The target was a response regulatory domain-containing protein from a Verrucomicrobiota bacterium.

Target sequence: MSDHILVVDDEAPTRELLSIYFKRRGCTVSTASTGADALRLVNELPIHLVILDINLGEKASGLDLLEPIKKSRPNVPIILFSGIGLDEKTLQEARQKGAVGYLNKTQPLDQMWAEVQRALHV

Starting nanobody, numbered sequentially along the chain: EVQLVESGGGLVQPGGSLRLSCTTSTSLTDFQLMGWYRQAPGKQRELVASILIDDITNYADSMKGRFTISRDNARNTVFLEMNNLTTEDTAVYYCNAVSSGQDRGNLLYWGQGTQVTVSS

This is the structural model for those sequences.
């Protein structure tokens, strides 16, 4: 039984890259481009880890999805994913809402994979 | 600044063929993934084909067998060969690149697009 990762990002090329990459690492991968789809998939599928983009479009934030996801699946780790660095206030908010890690989108994919593996074993 | 420039679009009759090119301002090895997306009027942008840094290719189901993505690292160019075109292939075609990570700039780069029109 492979680990099932949900990738939440509004940019299709990012979803494509991560999907291919994690599948090659032996994972099952689902993707969502909106918060509504992410919540639906978390409830419908046996998701073991969520990678969650903070920026989900013009008026949507991944930070707002942390609490609903944790309420639905309290034991599923959520790693935040951002194209820019997060300030300390945002990091504290994310931790309080249940995020277990943070990744910069410009990091090498192997570092991203290492963080995913760490979160799956916590 | 990384730039992607598409070319090769134009008007073609149904059943015809086109070859799109996307030339990058930096080495193609700077990108983990490159691909072609298209957007028809009133529709959302959709994947056509993608190619990883290790040359593994992926295609949307409706494009399999008709379209081929390839790249030439020496010329910093990614190609989309489109065969047996129909009017449903009419769209603006966009080149996209996803960064390899070590950069401090953007993760994603998009070209300006090239129009493909299939019409008799």
């Amino acid at each position: 039984m492979s680990d099932h990762i949900l990738v939440v990002d509004d940019e299709a090329p990012t979803r494509e890259l991560l999907s291919i990459y994690f599948k090659r690492r032996g994972c099952t991968v689902s993707t969502a481009s909106t918060g509504a789809d992410a919540l639906r998939l978390v409830n419908e599928l046996p998701i073991h880890l969520v990678i969650l983009d903070i920026n989900l479009g013009e008026k949507a934030s991944g930070l707002d999805l942390l609490e609903p996801i944790k309420k639905s699946r309290p034991n599923v780790p959520i790693i935040l994913f951002s194209g820019i660095g997060l300030d300390e206030k945002t990091l504290q908010e994310a931790r309080q809402k249940g995020a277990v890690g943070y990744l910069n989108k410009t990091q090498p994919l192997d570092q991203m994979w290492a963080e995913v593996q760490r979160a799956l074993h916590v | 600044e990384v730039q992607l420039v598409e070319s090769g679009g134009g008007l073609v009759q149904p059943g015809g063929s086109l070859r799109l090119s996307c030339t990058t301002s930096t080495s193609l090895t700077d990108f983990q993934l490159m691909g072609w997306y298209r957007q028809a009027p009133g529709k959302q942008r959709e994947l056509v084909a993608s190619i990883l840094i290790d040359d593994i290719t992926n295609y949307a189901d409706s494009m399999k067998g008709r379209f081929t993505i390839s790249r030439d690292n020496a010329r910093n160019t990614v190609f989309l060969e489109m065969n047996n075109l129909t009017t449903e292939d009419t769209a603006v075609y966009y080149c996209n690149a996803v960064s390899s990570g070590q950069d401090r700039g953007n993760l994603l780069y998009w070209g300006q697009g090239t129009q493909v029109t299939v019409s008799s």

All structures were computer models, and the effects on binding were predicted from them rather than measured.

The first mutant, L52->W/N58->W, put two tryptophans into the nanobody's CDR2, where L52 had rested on target I20 and N58 had only grazed target E16 and I20. It was predicted to bind far more weakly than the starting design, which remained the template. No reliable binding pose emerged. Two indole rings may have been too much bulk against this target helix, though neither could be blamed individually.

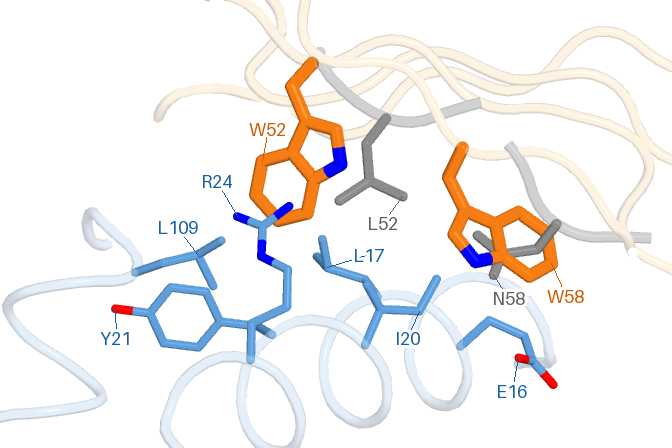
L52->W/N58->W, with old side chains in gray, new ones in orange, and target residues including E16, I20 and R24 in blue. These views use one predicted model apiece and draw its polar contacts as dashes; the text follows the consensus of the predictions, so the two can differ.

Q32->N/L107->Y changed a CDR1 residue lying against target L17 and a CDR3 residue lying against target K105. The pair was expected to help and became the template. N32 kept the L17 contact, while Y107 reached target T14 as well as K105, and binder L108 came off target P13. The broader ring plausibly covered more surface, but the gain could have come from either swap.

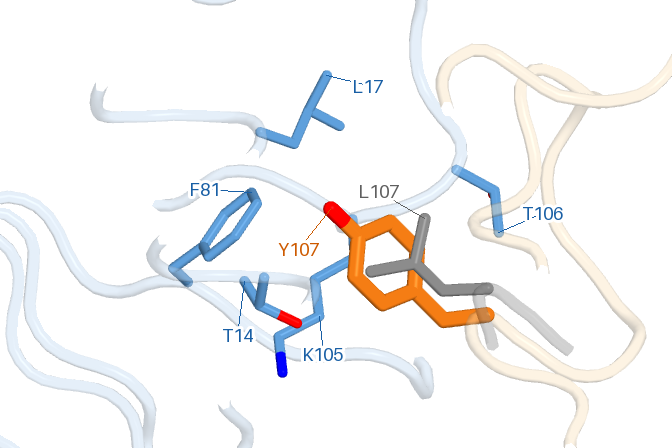
L107->Y beside target T14, L17, F81, K105 and T106.

In CDR3, V98->Y/D103->Y replaced a valine that sat on target P13 and L17 and an aspartate that brushed target T106. Predicted binding was about the same, so the template stayed. Y98 traded P13 for target T14, and Y103 remained peripheral. Binder Y107 left T14 and hydrogen-bonded to target E11, while binder G101 formed a backbone hydrogen bond with T106. The gains and losses apparently cancelled.

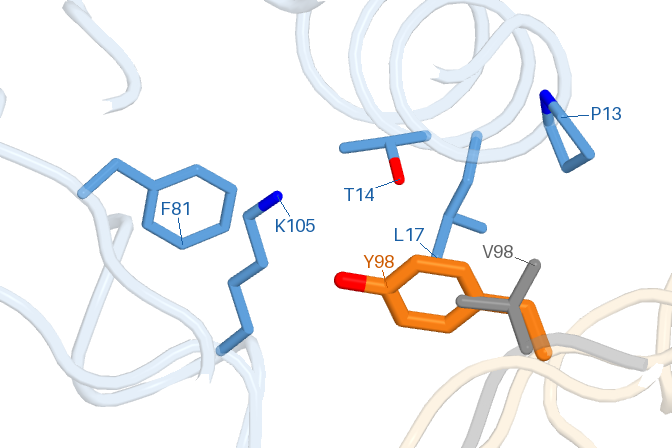
V98->Y among target P13, T14, L17, F81 and K105.

Q102->E put a negative charge on a CDR3 position that had only skimmed target T106. This was expected neither to help nor to hurt, and was not kept. The glutamate found no lasting partner, suggesting that the glutamine had contributed little.

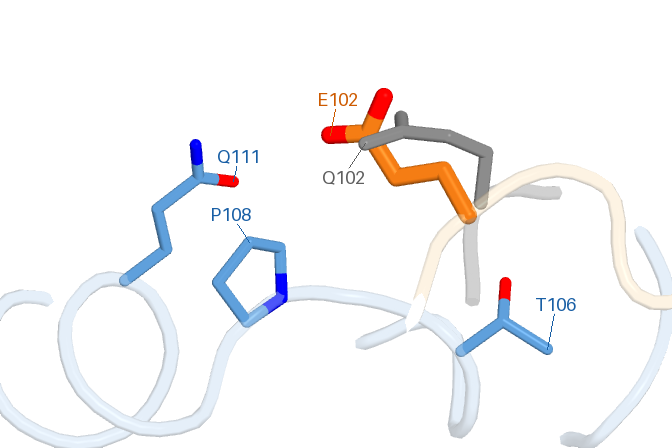
Q102->E near target T106, P108 and Q111.

G105->K introduced a positive charge in the same loop, at a glycine also in marginal contact with target T106. By the score it was level with the template, which was retained. The lysine made no persistent contact and probably faced solvent.

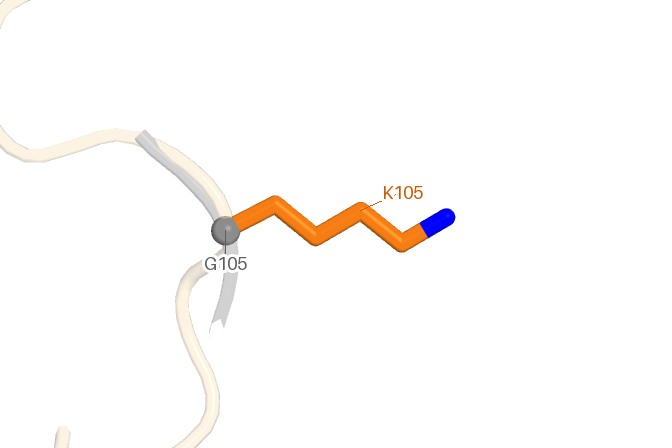
G105->K, with no target residue near enough to be drawn.

S50->R/D54->L altered two polar CDR2 residues: S50 had hydrogen-bonded to target E16, and D54 had formed a salt bridge with target R24. The mutant was far inferior by the score and was dropped. It could not be placed on the target with confidence. Arginine might seem a natural partner for E16, but it may have been too long for the serine's space, and leucine could not replace the charge pairing with R24. The two effects were not separable.

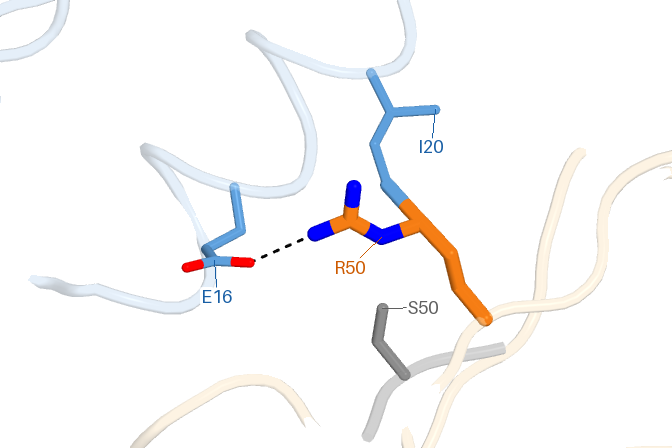
S50->R next to target E16 and I20.

S50->Y changed only the serine that bonded to target E16. Weaker binding was predicted, and the serine stayed. The tyrosine lay against target E16 and I20 without making the hydrogen bond, and binder L33 lost its hold on E16. Added contacts from binder I56 to target R24 and binder L108 to target P13 did not compensate. The site seemed to need a small side chain that could set a hydroxyl beside the carboxylate.

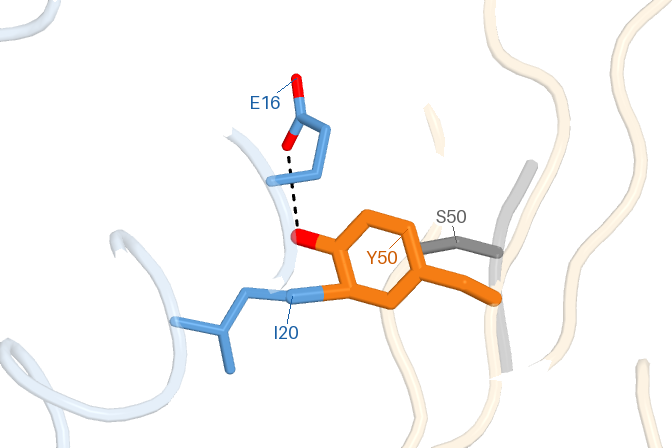
S50->Y next to target E16 and I20.

L108->Y exchanged the CDR3 leucine that leaned on target E11. The swap was expected to hurt and was set aside. The tyrosine kept that contact and even added a hydrogen bond to E11, so the contacts did not explain the result.

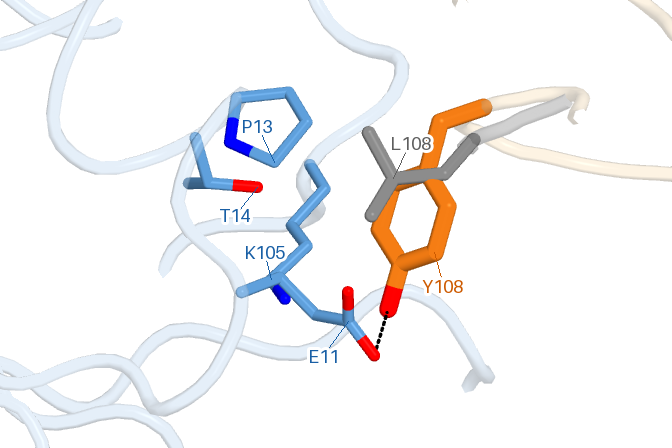
L108->Y with target E11, P13, T14 and K105.

Q102->H returned to the CDR3 glutamine at the fringe of target T106. Predicted binding hardly moved, and neither did the template. Histidine only brushed target T106 and P108, again consistent with a position outside the working interface.

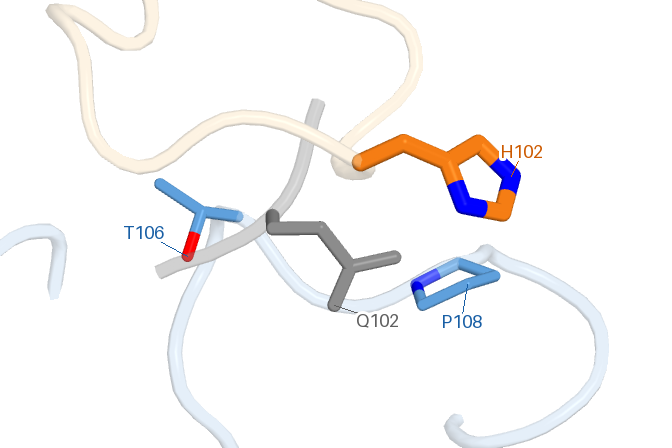
Q102->H near target T106 and P108.

G101->A/Y107->R combined two CDR3 swaps, at a glycine that grazed target T106 and Q107 and at the tyrosine spanning target T14 and K105. The mutant was about equal by the score and was not adopted. A101 settled against target P108, while R107 had no stable partner. Binder N32 and V98 lost their contacts with target L17, and V98 also left target P13. In exchange, binder L47 met target E16, and binder Q44 and N106 hydrogen-bonded to target S33 and the K105 backbone, respectively. Such scattered changes suggested that the nanobody had shifted into a different but comparable fit.

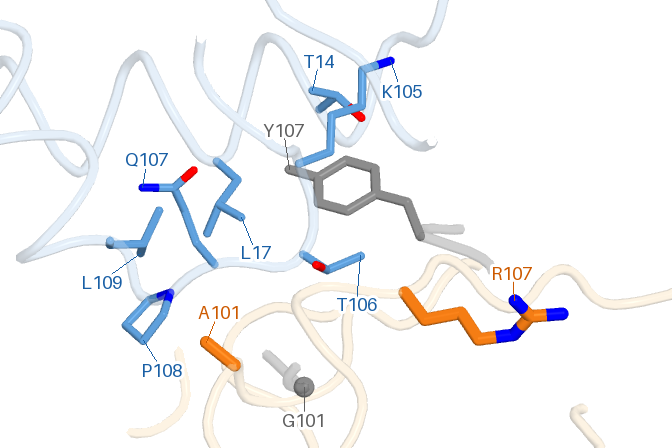
G101->A/Y107->R with target residues including T14, K105, T106 and P108.

I56->Y enlarged a CDR2 residue that had scarcely reached target R24. This mutant was predicted to bind more tightly and became the template. The tyrosine lay against both I20 and R24 of the target, and framework L47 of the binder gained a contact with target E16. An aromatic ring likely suited this spot because it could cover the isoleucine while offering a flat face to the arginine.

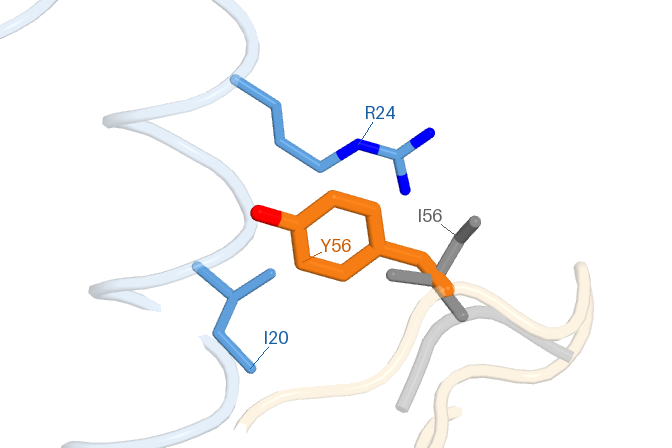
I56->Y beside target I20 and R24.

Y56->N/Y107->V replaced two tyrosines with smaller residues, one over target I20 and R24 and the other over target T14 and K105. Together the swaps were expected to hurt badly, and both tyrosines were retained. No trustworthy pose was found. Stripping surface from two separate patches probably left too little to hold the complex, although each swap's share was unknown.

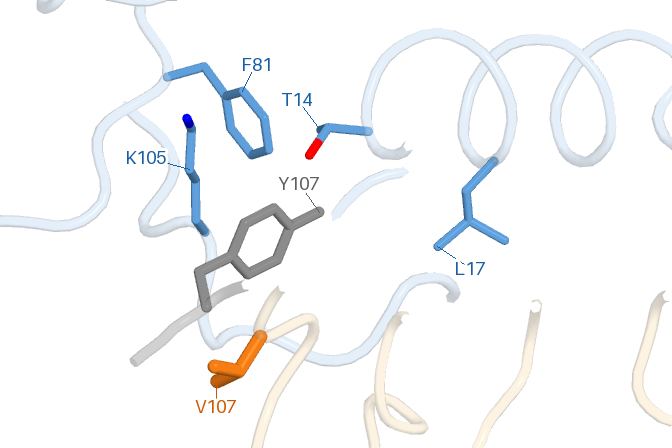
Y107->V with target T14, L17, F81 and K105.

L52->W was then tried alone, at the CDR2 leucine resting on target I20. It was inferior by the score, so the template stood. The tryptophan touched target L17, I20, Y21 and L109, but binder N32 lost its contact with L17. The rigid indole may have reached those residues at the cost of disturbing the fit around it.

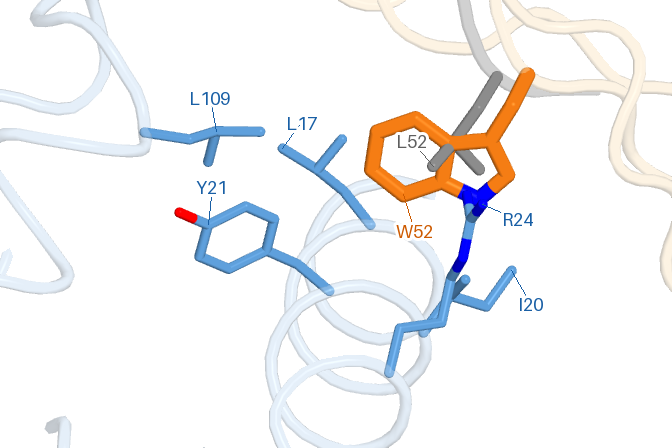
L52->W among target L17, I20, Y21, R24 and L109.

G101->S added a small polar side chain where CDR3 skimmed target T106. No real change in binding was predicted, and the glycine stayed. The serine made no consistent contact, so there was presumably little here for it to gain or lose.

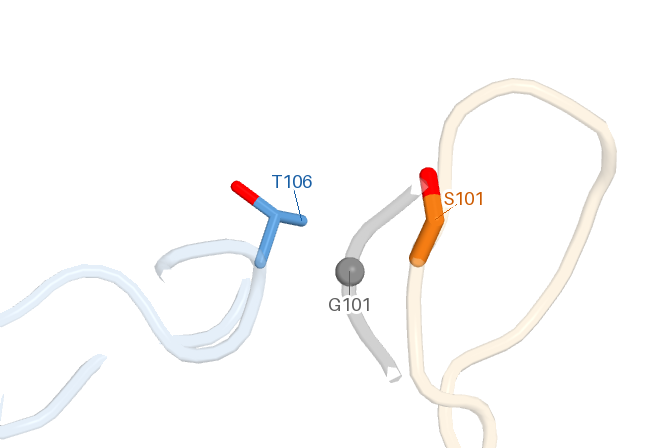
G101->S near target T106.

L52->M put an unbranched side chain in place of the leucine on target I20. The mutant was superior by the score and took over as the template. Methionine kept I20 and extended to target L17. Being slim and flexible, it could probably bridge these hydrophobic residues, one helical turn apart, without the crowding suspected for tryptophan.

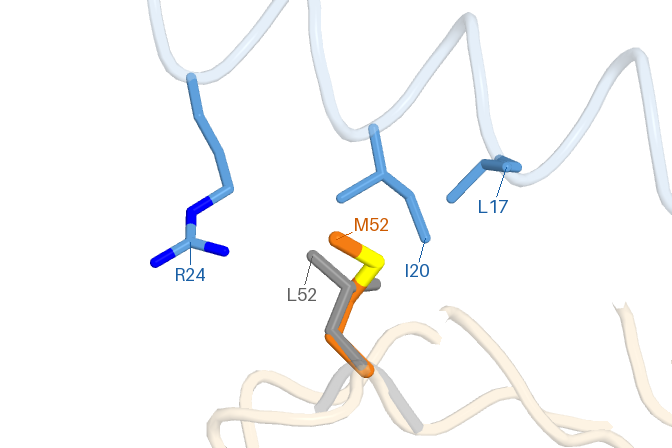
L52->M beside target L17, I20 and R24.

Y107->R, now on its own, replaced the CDR3 ring that covered target T14 and K105. It was predicted to bind more weakly and was not carried forward. Arginine again found no steady contact, perhaps because it lacked the ring's packing surface and brought a positive charge toward K105. Its earlier neutral showing may have depended on the accompanying G101->A or on that earlier template.

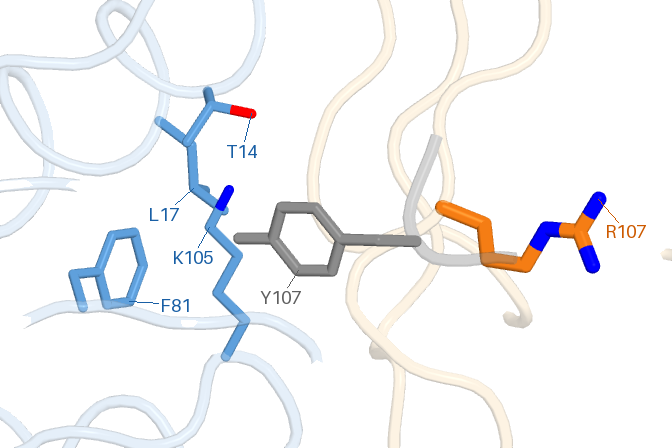
Y107->R with target T14, L17, F81 and K105.

Y56->R made the same exchange in CDR2, at the tyrosine on target I20 and R24. Much weaker binding was predicted, and the template was left as it was. The arginine still lay against R24, putting two positive charges close together, and no longer covered I20. Binder L47 and S50 lost packing against target E16 and binder N58 against I20, though binder L108 regained target P13. Charge repulsion likely loosened this whole side of the interface.

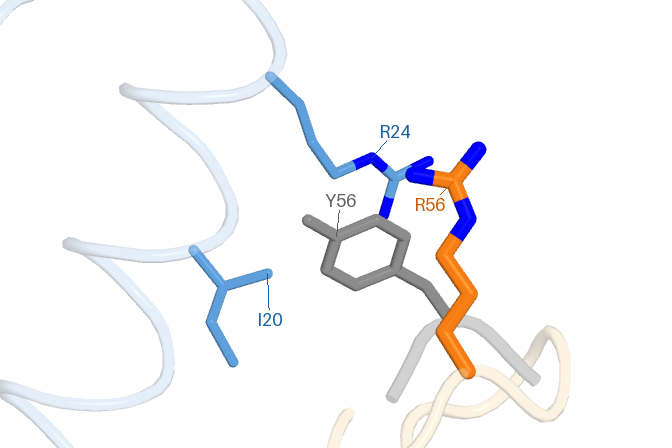
Y56->R beside target I20 and R24.

The best design overall carried Q32->N/L52->M/I56->Y/L107->Y. It had a confidently modelled interface and was predicted to bind far more tightly than the starting nanobody.

Final sequence: EVQLVESGGGLVQPGGSLRLSCTTSTSLTDFNLMGWYRQAPGKQRELVASIMIDDYTNYADSMKGRFTISRDNARNTVFLEMNNLTTEDTAVYYCNAVSSGQDRGNYLYWGQGTQVTVSS

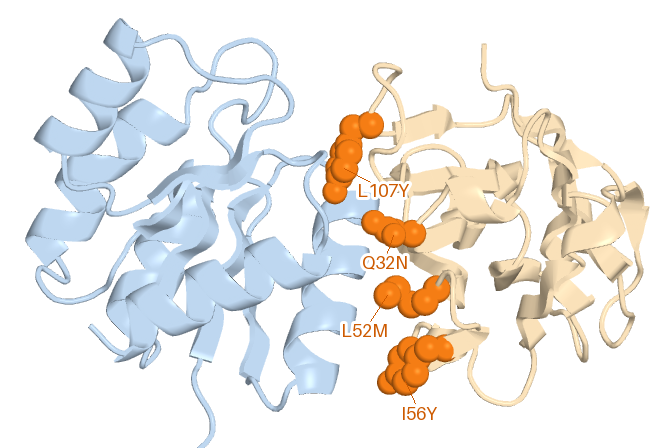
The whole final complex, with the target in pale blue, the binder in pale orange, and side chains that differ from the start as orange spheres.

Taken together, the predictions favored a binder that followed the target helix from A12 to R24. At one end, binder Y37, N96, V98 and W110 gathered around target P13. In the middle, target E16 took hydrogen bonds from the small polar S50 and N58 of the binder, with L33 and L47 alongside. The target's hydrophobic L17 and I20 were best served by a flexible methionine at binder position 52, with N32 and L33 also on L17. At the far end, target R24 paired with an acidic D54 and an aromatic Y56. In CDR3, the preferred residues were tyrosine at 107, across target T14 and K105, and leucine at 108, against target E11.

The models disfavored bulky residues at binder position 50, tryptophan at 52, tyrosine at 108, and shrinking 56 and 107 together. Arginine was a poor substitute for either tyrosine when introduced alone, especially at 56 beside target R24. The swaps tried at binder positions 101, 102, 103 and 105 offered no predicted gain, so the better prospects lay in matching shape and charge where the nanobody already met the target.